# Side-chain changes in a minibinder against a staphylococcal DUF1542 domain

The starting design is a 90-residue minibinder that lays its second and third helices against a helical face of a DUF1542 domain-containing protein from Staphylococcus. Every structure and binding outcome described here comes from prediction, and none has been measured.

Target sequence: MDQAKTTGNTEINNIQPEVVKKSLARQAIDEVAKVKKEKINQMLDATEEEKEAAKQKVDEEVIKAKNNINQATTNDGVNNAKTTGKNTIENIQPEVVKNQKQDKR

Starting design: SNEEKMEEIIKKFKEIIDKDPDPVAKKSLKDKLDIIKAHKDKMSLKQFVENMIELAEIAKEKNFKNKEMAKKFEDLAKELEKLLKEIESQ

The binder's second helix and the loop after it cover one end of the site, where His39, Lys42 and Met43 meet the target's Ile12, Asn13, Ile15, Pro17 and Val20. In the middle, the binder's Ile36, Asn51, Glu54 and Ile58 surround target Leu24, and its Lys32 hydrogen bonds to target Gln27. The third helix continues past the target's Glu31 and Val32 into a loop that reaches Val35 and Glu38. Each step alters the baseline, the best design up to that point, and is compared with it.

## Step 1: K62L

K62L is expected to hurt binding severely. Lys62, on the binder's third helix, lies against target Glu31 and forms a salt bridge with it. Leucine keeps the contact but offers only hydrocarbon to the carboxylate, which may suit a polar part of the interface poorly. Lys62 stays.

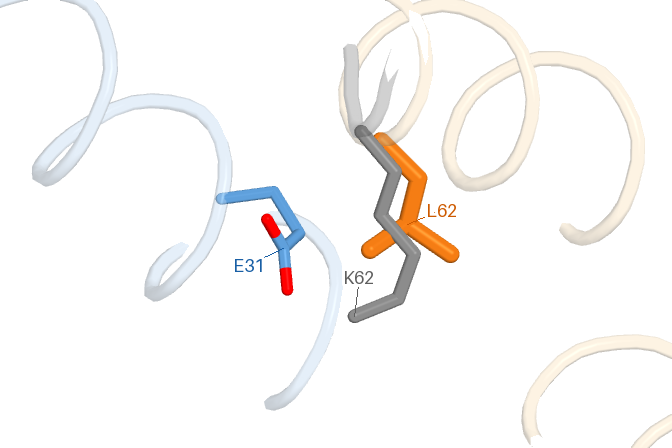
K62L beside target Glu31, with the old side chain in gray, the new one in orange and the target in blue. Throughout, dashed lines are the polar contacts of just the one model drawn; a bond that most other predictions lack is treated as absent in the text.

## Step 2: E54I

The E54I variant is expected to be a stronger binder. In the third helix, Glu54 touches target Leu24 and makes a salt bridge with target Lys82. Isoleucine retains contact with both and also reaches target Lys21. Meanwhile, the binder's Asn51 gains contact with Lys21, and its Glu57 takes over the bridge to Lys82. A nonpolar side chain probably fits better among a leucine and the aliphatic stems of lysines, especially when a neighbor can pair the charge. E54I enters the baseline.

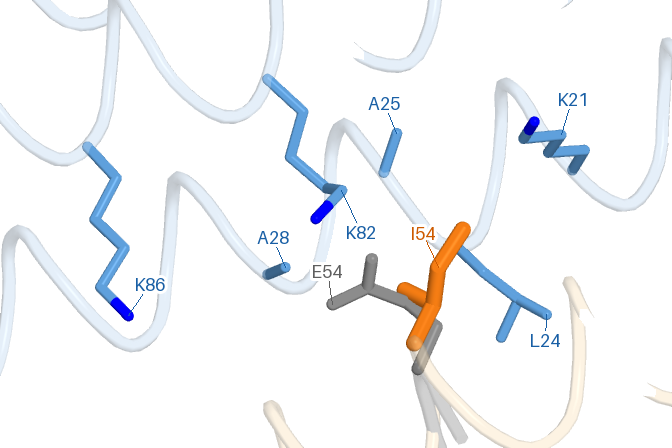
E54I among the target's Lys21, Leu24, Ala25, Ala28, Lys82 and Lys86.

## Step 3: K62E

K62E leaves predicted binding about the same. Glutamate still touches target Glu31, although a salt bridge gives way to like charges in proximity. The bridge therefore seems dispensable. Taken with K62L, this suggests that a flexible, well-hydrated side chain matters more here than the sign of its charge. The baseline keeps lysine.

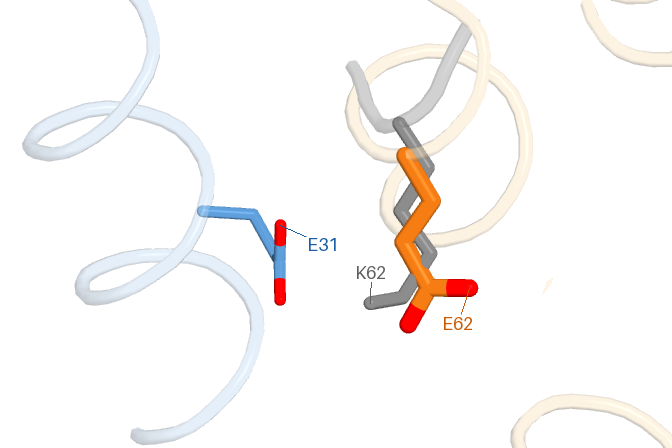
K62E next to target Glu31.

## Step 4: F64G

F64G is computed to be unfavorable. From the loop after the third helix, Phe64 rests against the target's Val35, Glu38 and Lys39, whereas glycine makes no lasting contact with the target. Removing the ring likely uncovers the valine and may also loosen the loop. The change is dropped.

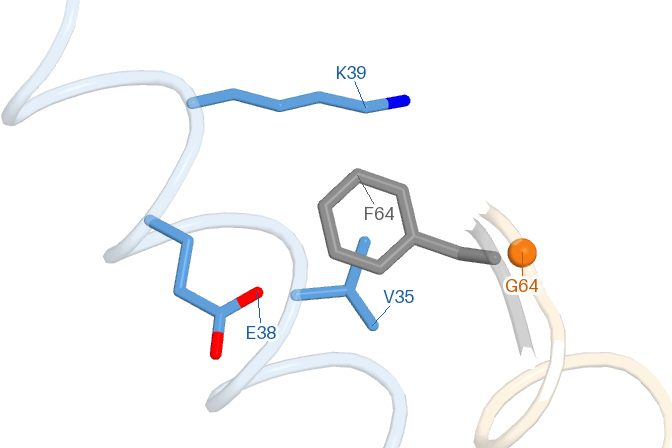
F64G near the target's Val35, Glu38 and Lys39.

## Step 5: I58Y

With I58Y, the design is expected to be a much weaker binder. Ile58 sits midway along the third helix, against the target's Leu24, Gln27 and Ala28. The tyrosine variant cannot be placed reliably on the target, so its contacts are unknown. A long aromatic side chain may not fit the space that isoleucine fills. Ile58 is retained.

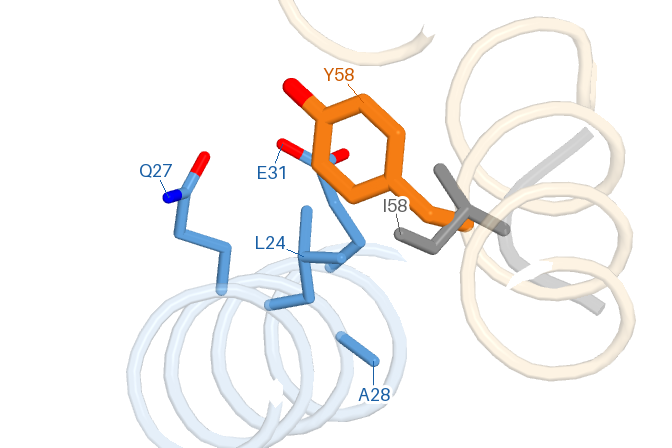
I58Y with the target's Leu24, Gln27, Ala28 and Glu31.

## Step 6: E57D

E57D is computed to be neutral. At this third-helix position, aspartate forms the same salt bridge to target Lys82 as glutamate does. The lysine is presumably flexible enough to meet the shorter acid. Glu57 remains.

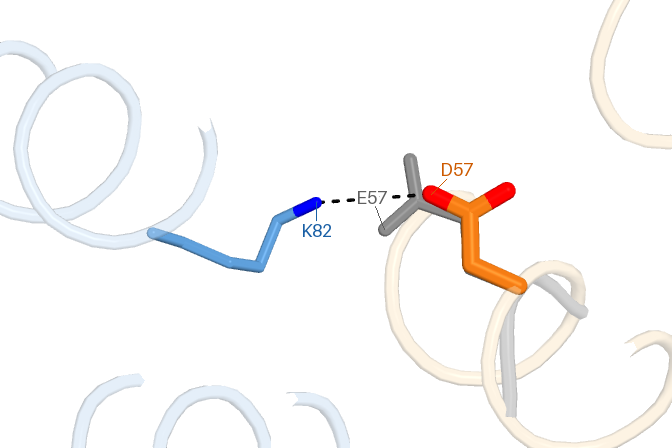
E57D beside target Lys82.

## Step 7: E61L

E61L is expected to help. Glu61, late in the third helix, touches the target's Glu31, Val32 and Val35 and lies near the like charge of target Glu90. Leucine keeps those contacts without the repulsion. It also puts a hydrophobic surface against the valines, and both effects could contribute. The baseline becomes E54I/E61L.

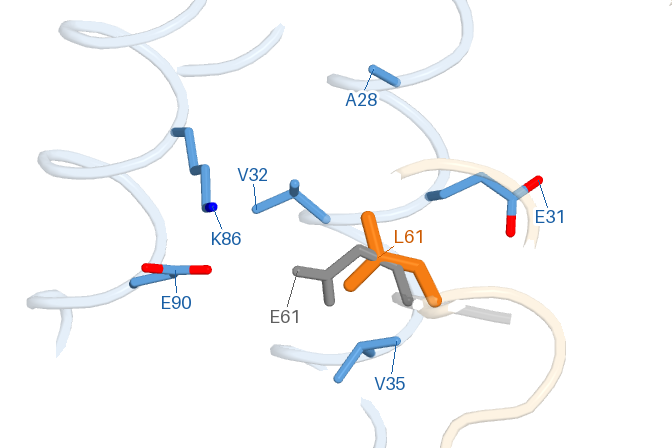
E61L among the target's Ala28, Glu31, Val32, Val35, Lys86 and Glu90.

## Step 8: K42N

Predicted binding is essentially unchanged by K42N. Lys42, at the end of the second helix, hydrogen bonds to the backbone of target Asn13. Asparagine loses this bond and only grazes the target's Ile15 and Pro17, so the bond appears to contribute little. The change is not adopted.

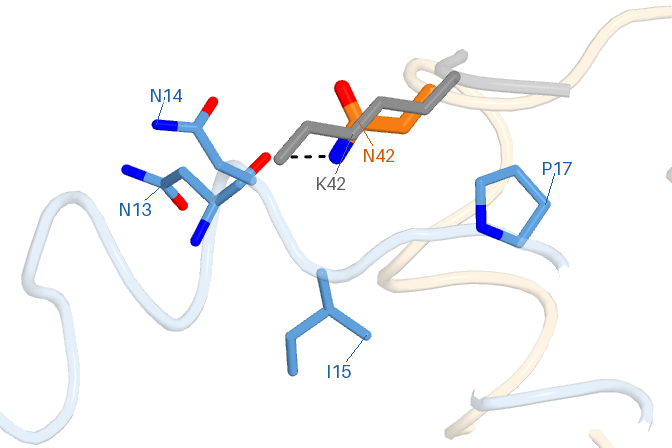
K42N near the target's Asn13, Asn14, Ile15 and Pro17.

## Step 9: N51S

The N51S variant is expected to bind about as well as the baseline. Asn51, in the third helix, lies against the target's Lys21 and Leu24, which the smaller serine hardly reaches. Close packing from this position seems optional, perhaps because other binder residues also cover that surface. Asn51 stays.

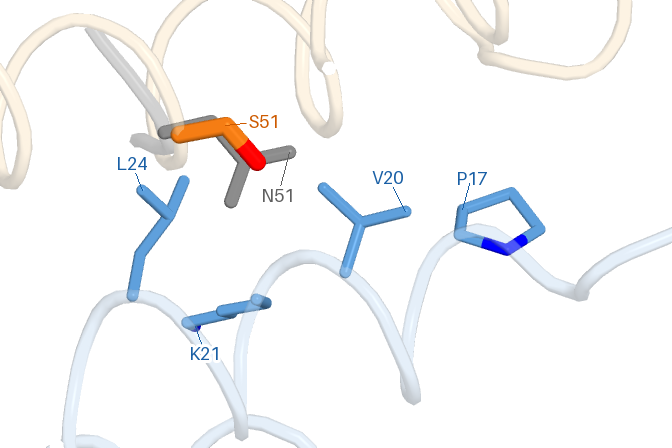
N51S with the target's Pro17, Val20, Lys21 and Leu24.

## Step 10: L61K

L61K is computed to be strongly unfavorable. Like leucine, lysine touches the target's Glu31, Val32 and Val35, and it adds a salt bridge to target Glu90. However, the binder's Lys65 loses its bridge to target Glu38. Because leucine outperforms both an acid and a base here, nonpolar coverage of the valines probably matters more than charge pairing. Leu61 is kept.

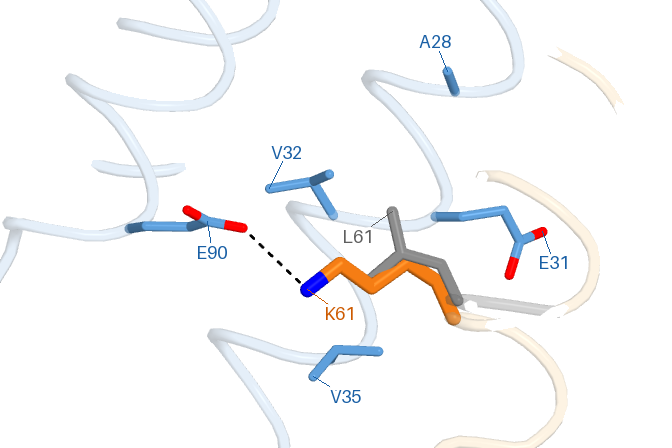
L61K among the target's Ala28, Glu31, Val32, Val35 and Glu90.

## Step 11: K42W

A much weaker binder is expected from K42W. The hydrogen bond to the backbone of target Asn13 disappears, tryptophan finds no stable partner on the target, and the binder shifts position. Along the second helix, Lys32 loses its hydrogen bond to target Gln27, Ile36 leaves target Leu24, and His39 leaves target Ile15. The binder's Leu55 now meets Leu24, and its Glu50 approaches the like charge of target Asp76. Since asparagine is tolerated without the backbone bond, the likelier cause is that the bulky ring disturbs the seating of the helix. The baseline is unchanged.

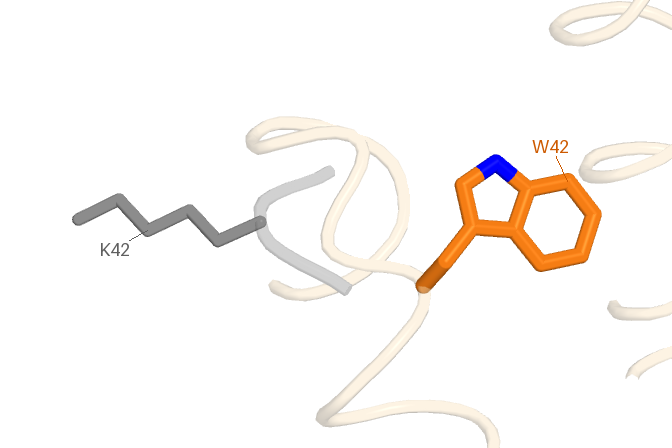
K42W, with the old binder overlaid on the new pose and no target residue near enough to draw.

## Step 12: Q47W

Q47W is expected to hurt. Early in the third helix, Gln47 touches target Pro17. Tryptophan keeps that contact and extends to target Val20, but the binder's Met43 loses its own contact with that valine. The ring may be displacing a well-suited neighbor instead of adding useful packing. It is not carried forward.

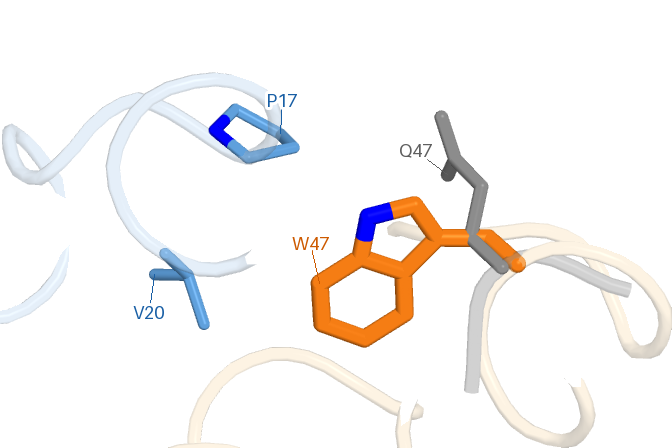
Q47W against the target's Pro17 and Val20.

## Step 13: Q47E

Q47E is expected neither to help nor to hurt appreciably. Glutamate gives up the contact with target Pro17 and only brushes target Asn75. The binder's Glu50 loses a hydrogen bond to Asn75 and moves near target Asp76. These peripheral interactions seem to count for little, and position 47 appears more sensitive to bulk than to charge. Gln47 remains.

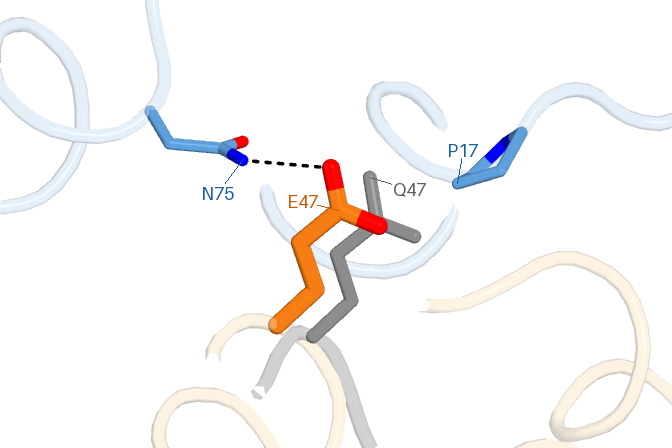
Q47E near the target's Pro17 and Asn75.

## Step 14: I58Y

Repeated on the E54I/E61L baseline, I58Y is again computed to be unfavorable, though less severely. Tyrosine keeps contact with target Gln27, but it leaves Leu24 and Ala28 and reaches Glu31. The binder's Met43, Lys62 and Phe64 lose contact with the target's Val20, Glu31 and Glu38, respectively. Its Lys32 and Ile35 newly touch target Leu24 and Val20, and its Glu50 nears target Asp76. This widespread rearrangement supports the idea that the ring is too large for the center of the site. Isoleucine stays.

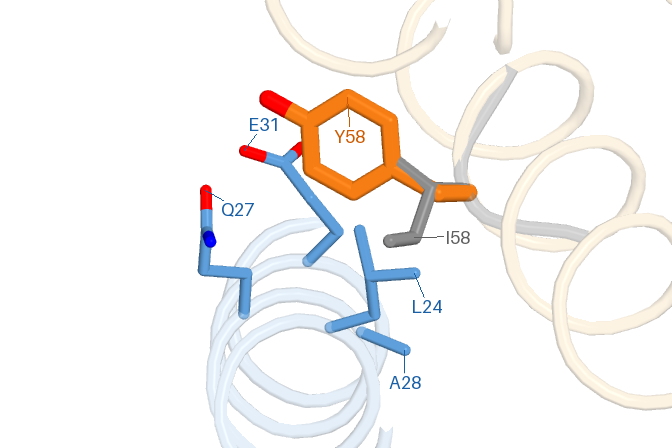
I58Y on the E54I/E61L baseline, with the target's Leu24, Gln27, Ala28 and Glu31.

## Step 15: I54V

I54V makes little difference to predicted binding. Valine still meets the target's Leu24 and Lys82, although neither it nor the binder's Asn51 retains contact with target Lys21. The binder's Glu50 again loses its bond to target Asn75 and approaches target Asp76. A branched nonpolar side chain against Leu24 seems to be enough, with the reach to Lys21 secondary. The baseline keeps Ile54.

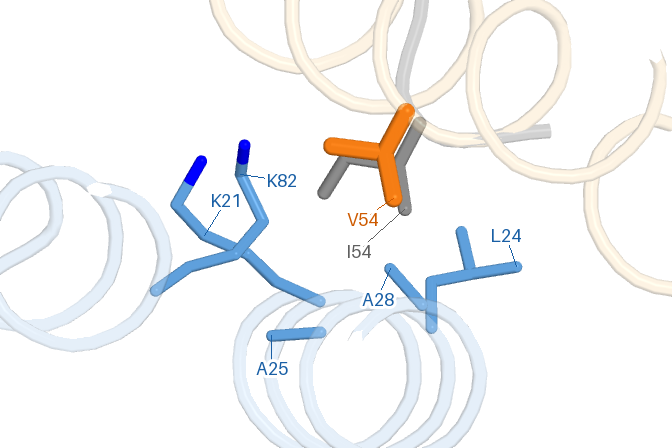
I54V among the target's Lys21, Leu24, Ala25, Ala28 and Lys82.

## Step 16: H39V

The computed effect of H39V is about neutral. His39, in the second helix, touches the target's Ile15 and Val20, and valine keeps only the latter. The binder's Lys32, Ile35 and Lys42 gain contacts with the target's Leu24, Val20 and Pro17, respectively. In exchange, its Met43 leaves Val20, its Glu50 loses the bond to target Asn75, and its Lys65 loses the bridge to target Glu38. The gains and losses may roughly cancel. His39 is retained.

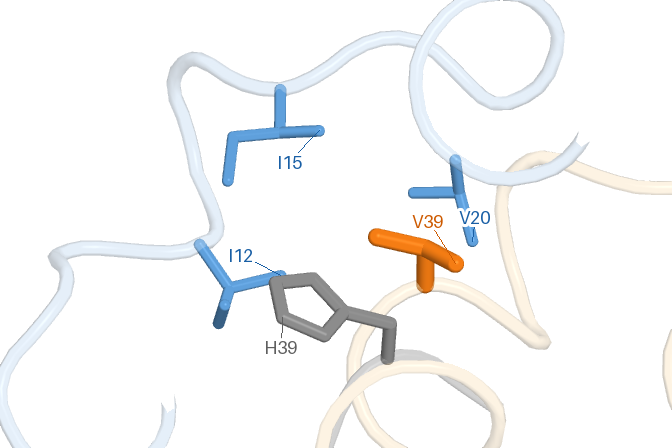
H39V near the target's Ile12, Ile15 and Val20.

## Step 17: E57M

With E57M, binding is expected to stay at about the baseline level. Methionine gives up the salt bridge to target Lys82 and lies against the target's Ala28 and Lys86. Either the new packing compensates for the lost bridge, or neither matters much. Glutamate is kept.

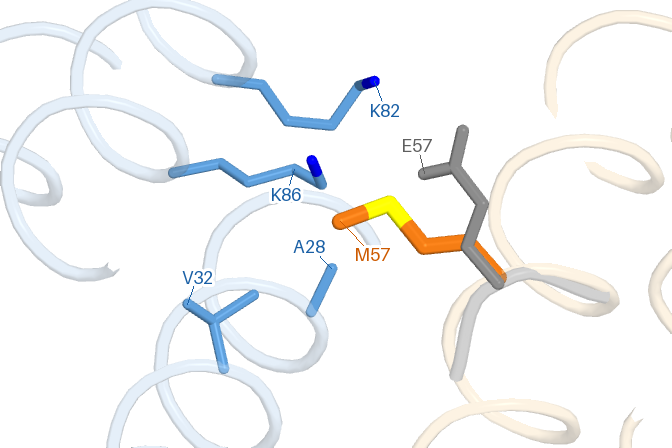
E57M with the target's Ala28, Val32, Lys82 and Lys86.

## Step 18: H39A

H39A is also computed to have little effect. Alanine keeps contact with target Ile15 and loses target Val20. As with valine here, the binder's Lys32, Ile35 and Lys42 pick up the target's Leu24, Val20 and Pro17. The second helix apparently settles around a smaller residue, with neighbors supplying the missing contact. The change is not adopted.

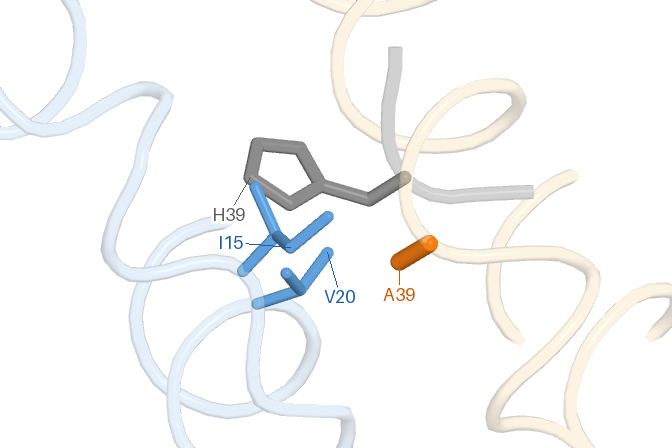
H39A beside the target's Ile15 and Val20.

## The resulting design

The best design overall is E54I/E61L. Its interface is predicted with confidence, and it is expected to be a much stronger binder than the starting design.

Final sequence: SNEEKMEEIIKKFKEIIDKDPDPVAKKSLKDKLDIIKAHKDKMSLKQFVENMIILAEIAKLKNFKNKEMAKKFEDLAKELEKLLKEIESQ

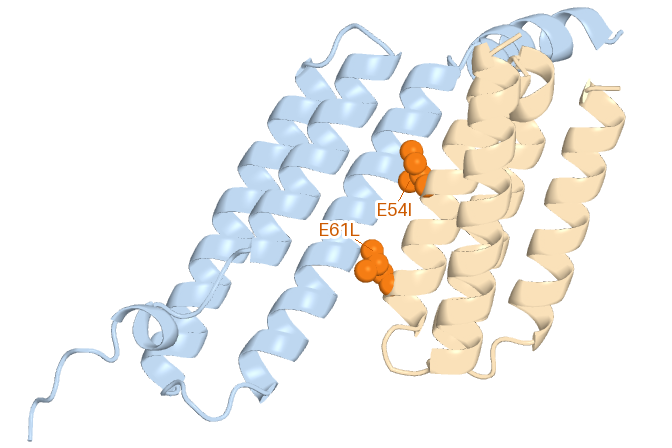
The final complex, with the target in pale blue, the binder in pale orange and the E54I/E61L side chains as orange spheres.

## What the target wants from a binder

The predictions favor a strip of aliphatic side chains along the binder's third helix, ending in an aromatic loop residue. Position 54 does well with isoleucine or valine against target Leu24 and the stem of Lys82. Position 58 favors isoleucine over tyrosine against target Leu24, Gln27 and Ala28. Position 61 favors leucine over the target's Val32 and Val35, and Phe64 is worth keeping against target Val35 and Glu38.

Around this strip, the modelled interface is more permissive. Binder position 62 accepts lysine or glutamate beside target Glu31, position 57 accepts either acid or methionine, and positions 39, 42 and 51 tolerate the smaller residues tried. The predictions argue against large aromatics at 42, 47 and 58, charge at 61, glutamate at 54, leucine at 62 and glycine at 64. On this surface, well-fitted nonpolar coverage is expected to count for more than an added salt bridge.